# A helical minibinder against an Azohydromonas phosphatase

Let us begin with a glutamate. It sat on a helix of our target, a HAD family phosphatase from Azohydromonas, and placed a negative charge right beside a nonpolar strip of alanine and valine. All the structures and binding outcomes here came from computation, and none was measured.

The target sequence: MRLIWDLGAVLLRWRPALLLRQVLPRHVTDEASATAWRRRFFVEGGEWGAFDRGDLDEPALAHRIARRTGLSEAEVQAVIVAVYEELQPLPESVALLQRFQKQGLRQHYFSNMPASYADHIERHHAFLQHFDGGLFSGRVKRMKPERGFYELAHERFGLEGQSVVFIDDHPENVQAARAFGWEAVLFRDAPQVAGELKALGLPA

The starting minibinder, 71 residues long: DERDEELTDDERRERRRERRRVAIELFPILLERLIFMIERAAEEGTPPGELASVASPYLDGMAEVIAAIRA

Backbone model:
């Protein structure tokens, strides 16, 4: 039995609409504009997805988003810097991870994460020490929900012959995991996931 | 096309000027964020280790800004 964890919005704080409101208050003035700007700034499958995948560095990302959105390059760079600060451990999720570690459960992280943020997370967030290894998309130029990224996890984590339970907050990533033969739980919060993992026979 | 990424000397100079303009504009934004976070940490009694983790991205960003201005 192996437990595999997403990081963003699962073990690390990720509130992109609030982040934009805090960093860009002249552009993002209320909740409605924050919701709109979240989608505009963090376009999945676009520049931020390419950044996650390792296909863009921070200067190229900043340039492209600025050109597309009309924000200044400095404003975009300020957001890029603020994301480092945003990605803080979520205490309830970390407590659950630690409980399973103490019970001898082998656990991995499996994250869409740019290489520069991965480097920062490794330097600053001790909870990563509770894992038996993991993958960051930006270091291997593959990402969820691409089949090839799940195949790499299967190989790298030695999952042959193992029952796998995967935790992720994105429905598309969960569905791709199920298509590859993993059990998967859609994350909403730590109490909800603990209950669902208990129902799957894990010692939550 | 073997010249997709070739830059003339004039283009290199213009890119350096643009990076400096961006760096000068970025510095006060990062400084404001750092000050806000230090003030919140003082109000909340944030432990020094947690403060360092939260502050370091802005400090690193400001160091990169200074390096870009000096280049």
């Amino acid at each position: 039995m192996r437990l595999i964890w997403d990081l963003g919005a699962v073990l690390l704080r990720w509130r992109p609409a609030l982040l934009l409101r805090q960093v860009l208050p002249r552009h993002v003035t209320d909740e409605a504009s924050a919701t709109a700007w979240r989608r505009r700034f963090f376009v999945e499958g676009g520049e931020w997805g390419a950044f996650d995948r390792g296909d863009l560095d921070e200067p190229a990302l900043a340039h492209r988003i600025a050109r597309r959105t009309g924000l200044s390059e400095a404003e975009v760079q300020a957001v890029i810097v603020a994301v480092y600060e945003e990605l803080q451990p979520l205490p309830e999720s970390v407590a659950l991870l630690q409980r399973f570690q103490k019970q001898g459960l082998r656990q991995h992280y499996f994250s869409n994460m740019p290489a520069s943020y991965a480097d920062h997370i490794e330097r600053h967030h001790a909870f990563l020490q509770h894992f038996d290894g993991g993958l960051f998309s930006g270091r291997v130029k593959r990402m969820k929900p691409e089949r090839g990224f799940y195949e790499l996890a299967h190989e790298r984590f030695g999952l042959e012959g193992q029952s796998v339970v995967f935790i992720d907050d994105h429905p598309e990533n969960v569905q791709a995991a199920r298509a590859f033969g993993w059990e998967a739980v859609l994350f909403r919060d730590a109490p909800q996931v603990a209950g669902e993992l208990k129902a799957l026979g894990l010692p939550a | 096309d073997e010249r997709d990424e070739e830059l003339t000397d004039d283009e290199r100079r213009e890119r350096r000027r643009e990076r400096r303009r961006v760096a000068i504009e970025l510095f006060p934004i990062l400084l404001e964020r750092l000050i806000f976070m230090i003030e919140r940490a003082a109000e909340e009694g944030t432990p020094p280790g947690e403060l360092a983790s939260v502050a370091s991205p802005y400090l690193d960003g400001m160091a990169e800004v200074i390096a870009a201005i000096r280049a």

That glutamate was Glu85, and the binder's second and third helices both reached it. The second also ran along target Ala74, Ala78 and Val81. Each variant made one replacement in the running best and was compared with it.

## F36A

For F36A, predicted binding to the target was higher, and the replacement was carried forward. Position 36 lay on the binder's second helix, where neither phenylalanine nor alanine kept any regular contact with the target. Elsewhere, binder Ser53 settled against target His124, but the contacts did not explain why removing the ring helped.

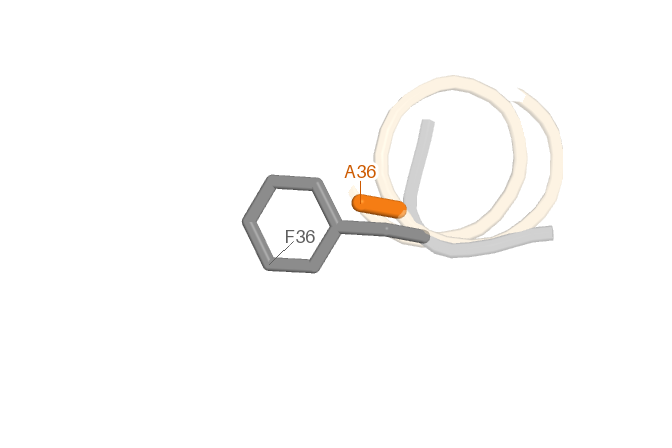
F36A, with the old side chain in gray and the new in orange; target residues, blue in close-ups, were too distant to draw. Throughout, dashed lines are the polar contacts of just the one model drawn; the text counts only contacts that most of the models share.

## R33K

Modelled binding by the R33K variant trailed far behind that of the running best. Binder Arg33, on the second helix, had rested against target Gln22 and Val23 and formed a salt bridge with Glu85. Lysine kept only Val23, and binder Ser53 lost its contacts with target Gln88 and His124. Positive charge alone was apparently insufficient, perhaps because lysine lacks arginine's reach and broad hydrogen-bonding tip.

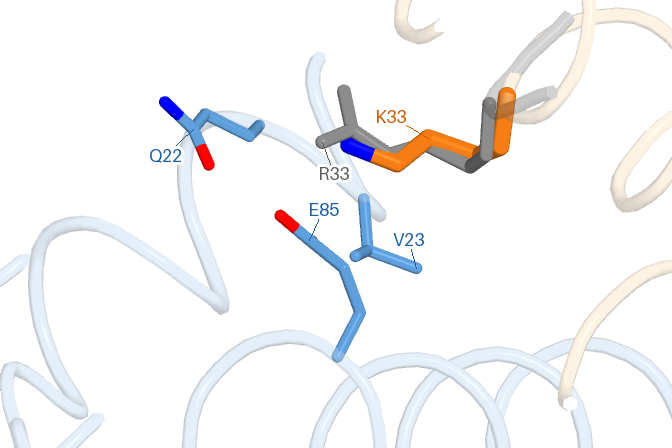
R33K beside target Gln22, Val23 and Glu85.

## R33N

What R33N did, basically, was cut predicted binding sharply, so Arg33 stayed. This variant could not be placed reliably on the target, leaving us no new contacts to read. Asparagine, short and neutral, probably could not span the gap from target Gln22 and Val23 to Glu85 as arginine had.

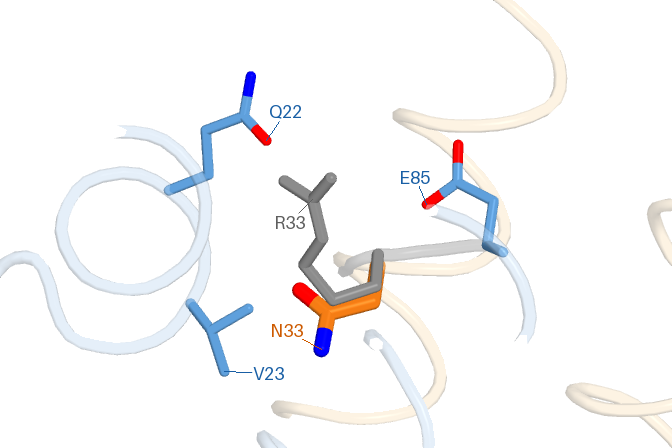
R33N laid onto the earlier design's pose, with target Gln22, Val23 and Glu85.

## M37L

M37L came out favorable in the prediction and joined F36A in the running best. On the binder's second helix, methionine had only grazed target Glu85, whereas leucine packed against it. The less flexible leucine may have fitted better against the glutamate's nonpolar stem. Binder Glu18 also moved clear of the like-charged target Glu73, although binder Ser53 let go of target Gln88 and His124.

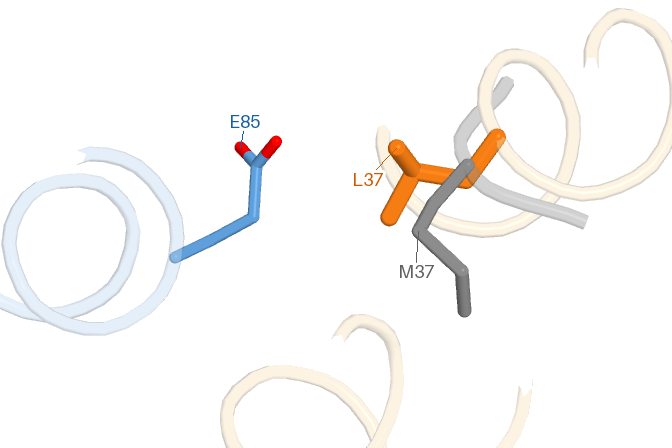
M37L next to target Glu85.

## I29E

With I29E in place, the binder was expected to bind far worse, and the replacement was dropped. Binder Ile29, on the second helix, had lain against target Glu75 and Ala78. The variant gave no trustworthy arrangement of the complex. A likely reason was that it traded nonpolar packing for a negative charge beside an acidic residue.

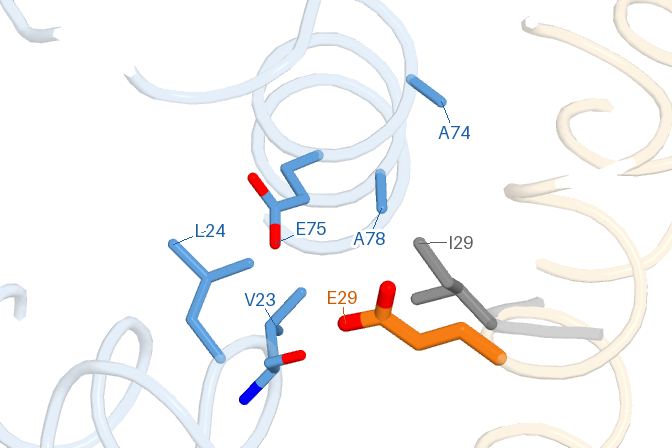
I29E laid onto the earlier design's pose, among target Val23, Leu24, Ala74, Glu75 and Ala78.

## D9P

For D9P, computed binding held about steady, and the running best was unchanged. Neither aspartate nor proline engaged the target from this spot at the start of the binder's second helix. Proline usually disrupts a helix but is often tolerated in its first turn, which may have applied here.

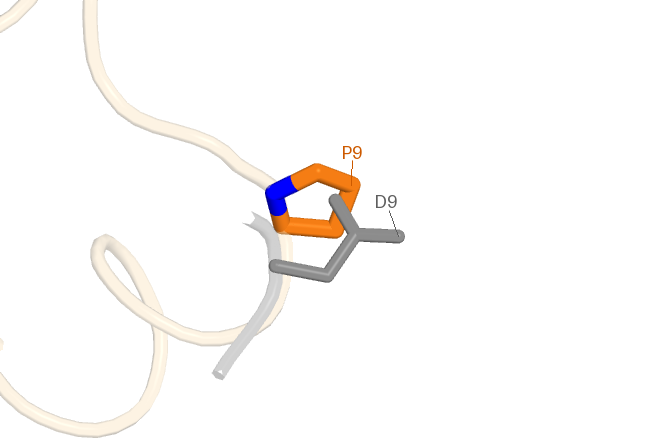
D9P on the binder, with no target residue near enough to draw.

## E6D

Predicted binding by the E6D variant resembled that of the running best, so Glu6 remained. The replacement shortened a side chain on the binder's first helix while keeping its charge. Neither version made a lasting target contact, so there was presumably little to gain or lose.

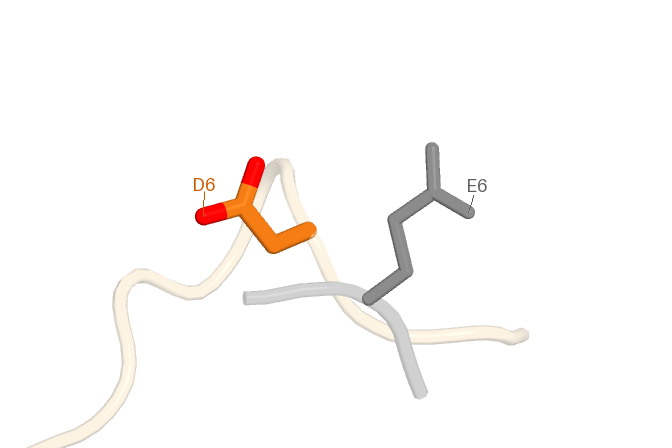
E6D, with the target too far away to appear.

## V54R

What V54R did was boost predicted binding, and this variant became the running best. Valine, on the binder's third helix, had merely brushed target Glu85 and Gln88. Arginine packed against both and formed a salt bridge with Glu85, which seemingly outweighed its closeness to the positive target Arg13.

Notice what happened around it. Binder Arg33 gave up its own bridge to Glu85 and hydrogen-bonded to the backbone of target Gln22. Binder Ser53 gained a hydrogen bond to target His124, while binder Glu18 again approached target Glu73.

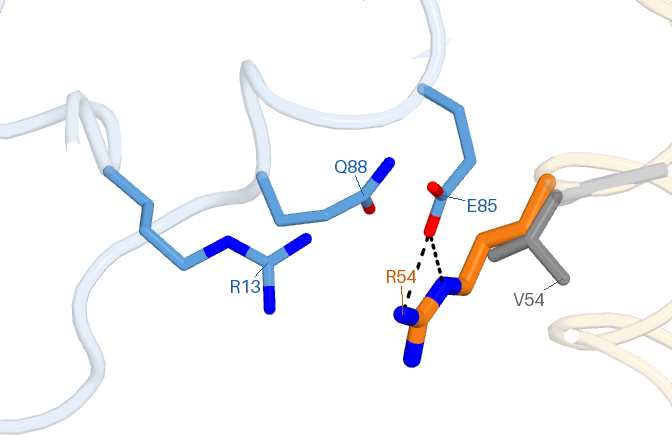
V54R with target Arg13, Glu85 and Gln88.

## R54Y

R54Y was computed to be unfavorable, and Arg54 was retained. Tyrosine still leaned on target Gln88 and avoided the like charge of Arg13, but lost both the packing and the salt bridge at Glu85. Binder Arg33 resumed that bridge and lost its bond to target Gln22, while binder Ser53 and Pro57 lost their contacts with target His124 and His120, respectively. Glu85 seemed better served from position 54.

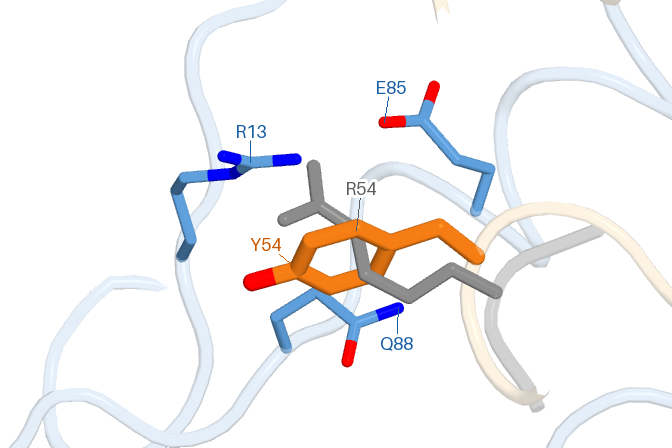
R54Y with target Arg13, Glu85 and Gln88.

## R33Q

With R33Q in place, the binder was predicted to bind about as well, and Arg33 stayed. Like arginine, glutamine hydrogen-bonded to the backbone of target Gln22 and touched Val23. Packing against Gln22 went, as did the hydrogen bond from binder Tyr58 to target Glu85.

Why so different from lysine and asparagine? Those were tried while Arg33 still supplied the salt bridge. With Arg54 doing that job, a long, neutral hydrogen bonder may have sufficed, though we cannot separate the side chain's effect from the changed background.

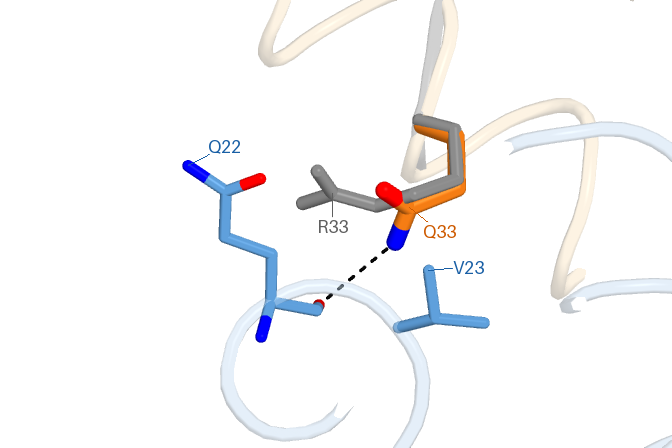
R33Q beside target Gln22 and Val23.

## I29L

For I29L, modelled binding was essentially level, and Ile29 was kept. Leucine preserved the packing against target Glu75 and Ala78 and added Ala74. Set beside I29E, this suggested that nonpolar character mattered more here than the exact branching.

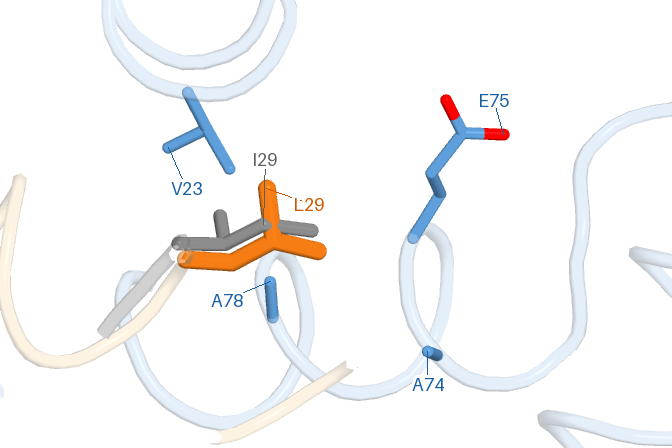
I29L among target Val23, Ala74, Glu75 and Ala78.

## Y58F

Computed binding by the Y58F variant was close to that of the running best, which kept Tyr58. From the binder's third helix, both rings covered target Val81, Ala82 and Glu85. Phenylalanine lacked the hydroxyl that hydrogen-bonded to Glu85, so that bond apparently contributed little.

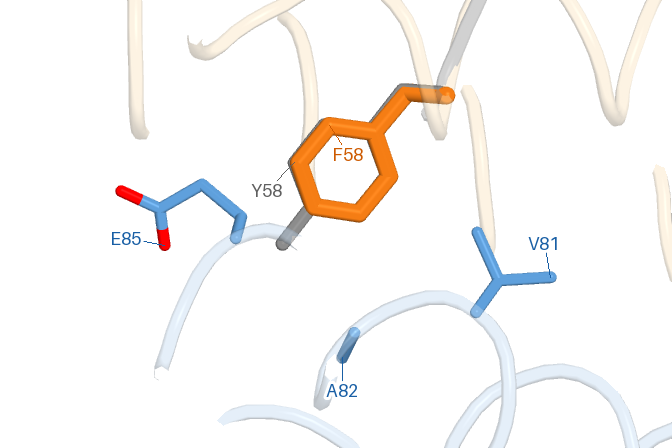
Y58F against target Val81, Ala82 and Glu85.

## Y58R

What Y58R did was greatly reduce predicted binding, and it was set aside. No dependable binding position emerged for this variant. Although arginine could in principle pair with target Glu85, it probably made a poor substitute for a ring lying over the nonpolar Val81 and Ala82.

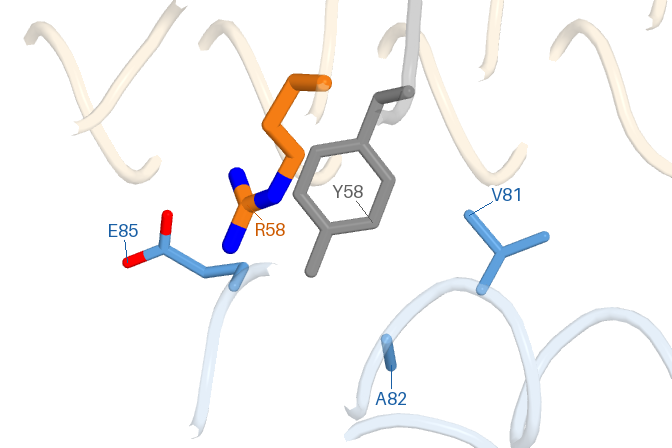
Y58R laid onto the earlier design's pose, with target Val81, Ala82 and Glu85.

## L30H

The prediction for L30H was unfavorable, so Leu30 remained. From the binder's second helix, leucine had contacted target Ala78 and Val81, while histidine kept only Val81. Binder Arg33 also exchanged its bond to target Gln22 for a bridge to Glu85. A polar ring likely suited this nonpolar patch less well.

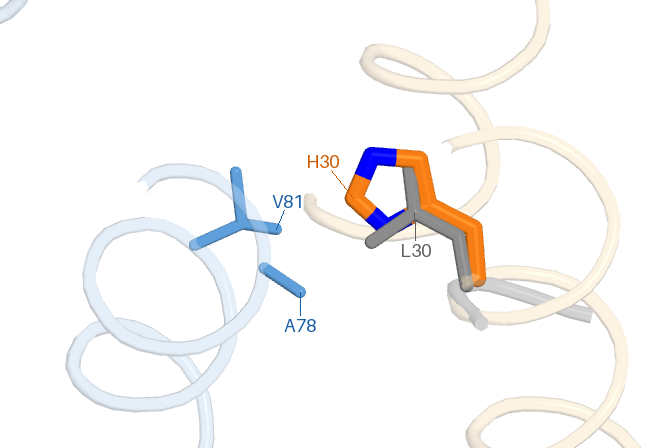
L30H facing target Ala78 and Val81.

## L37R

With L37R in place, the binder was expected to bind worse, and Leu37 stayed. By now the leucine touched target Glu85 only lightly, and arginine formed a salt bridge with it, so the contacts alone did not explain the decline. Perhaps another positive charge was unwelcome where binder Arg54 already held Glu85 and binder Arg33 lay nearby.

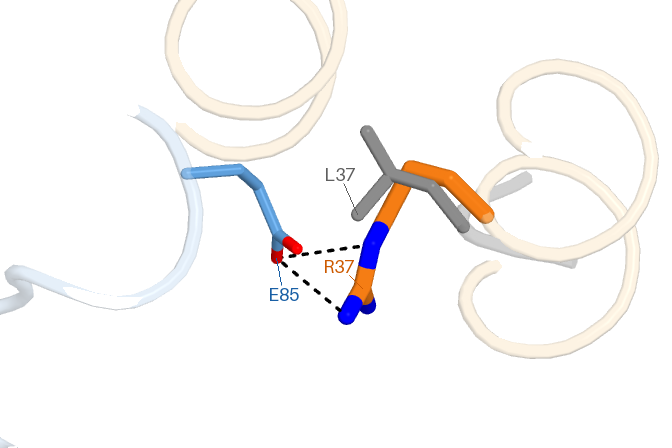
L37R next to target Glu85.

## L30W

For L30W, predicted binding was far lower, and the replacement was not kept. Tryptophan retained leucine's contacts with target Ala78 and Val81 and added Gln77, but the binder shifted on the target. Binder Glu25 lost its hydrogen bond to target Ser72 and moved away from Glu75, and binder Ile29 also lost touch with Glu75. The large ring was probably too bulky for the original fit.

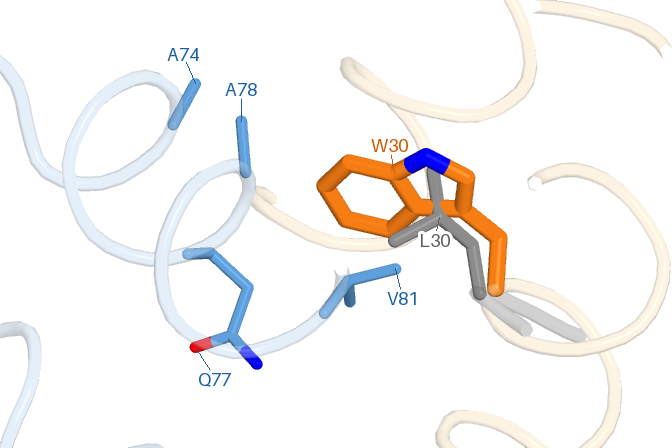
L30W, with the old binder laid onto the new pose, beside target Ala74, Gln77, Ala78 and Val81.

## The binder as a whole

The overall best design carried F36A, M37L and V54R. It was predicted to bind far better than the start, and its interface was modelled with confidence.

Its sequence: DERDEELTDDERRERRRERRRVAIELFPILLERLIALIERAAEEGTPPGELASRASPYLDGMAEVIAAIRA

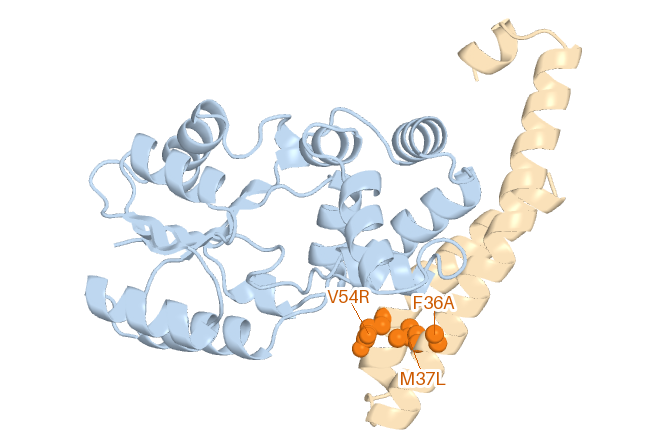
The whole final complex, with the target in pale blue, the binder in pale orange and the side chains that differed from the start as orange spheres.

So what did this target want? Along its strip of Ala78, Val81 and Ala82, the predictions favored nonpolar binder side chains of fitting size: isoleucine or leucine at 29, leucine at 30, and tyrosine or phenylalanine at 58. Around target Glu85 they favored arginine at binder position 54 and leucine at 37. With those in place, either arginine or glutamine at 33 could reach the backbone of target Gln22. Away from the contacts, alanine was preferred to phenylalanine at 36. Binder Val22, Glu25, Leu26, Ser53 and Pro57 also lined the interface but were never varied.

The predictions argued against glutamate at 29, polar or oversized rings at 30, arginine at 37 or 58, tyrosine in place of Arg54, and lysine or asparagine at 33 while that position held the salt bridge. Overall, they favored one well-placed arginine for Glu85, with snug nonpolar packing beside it.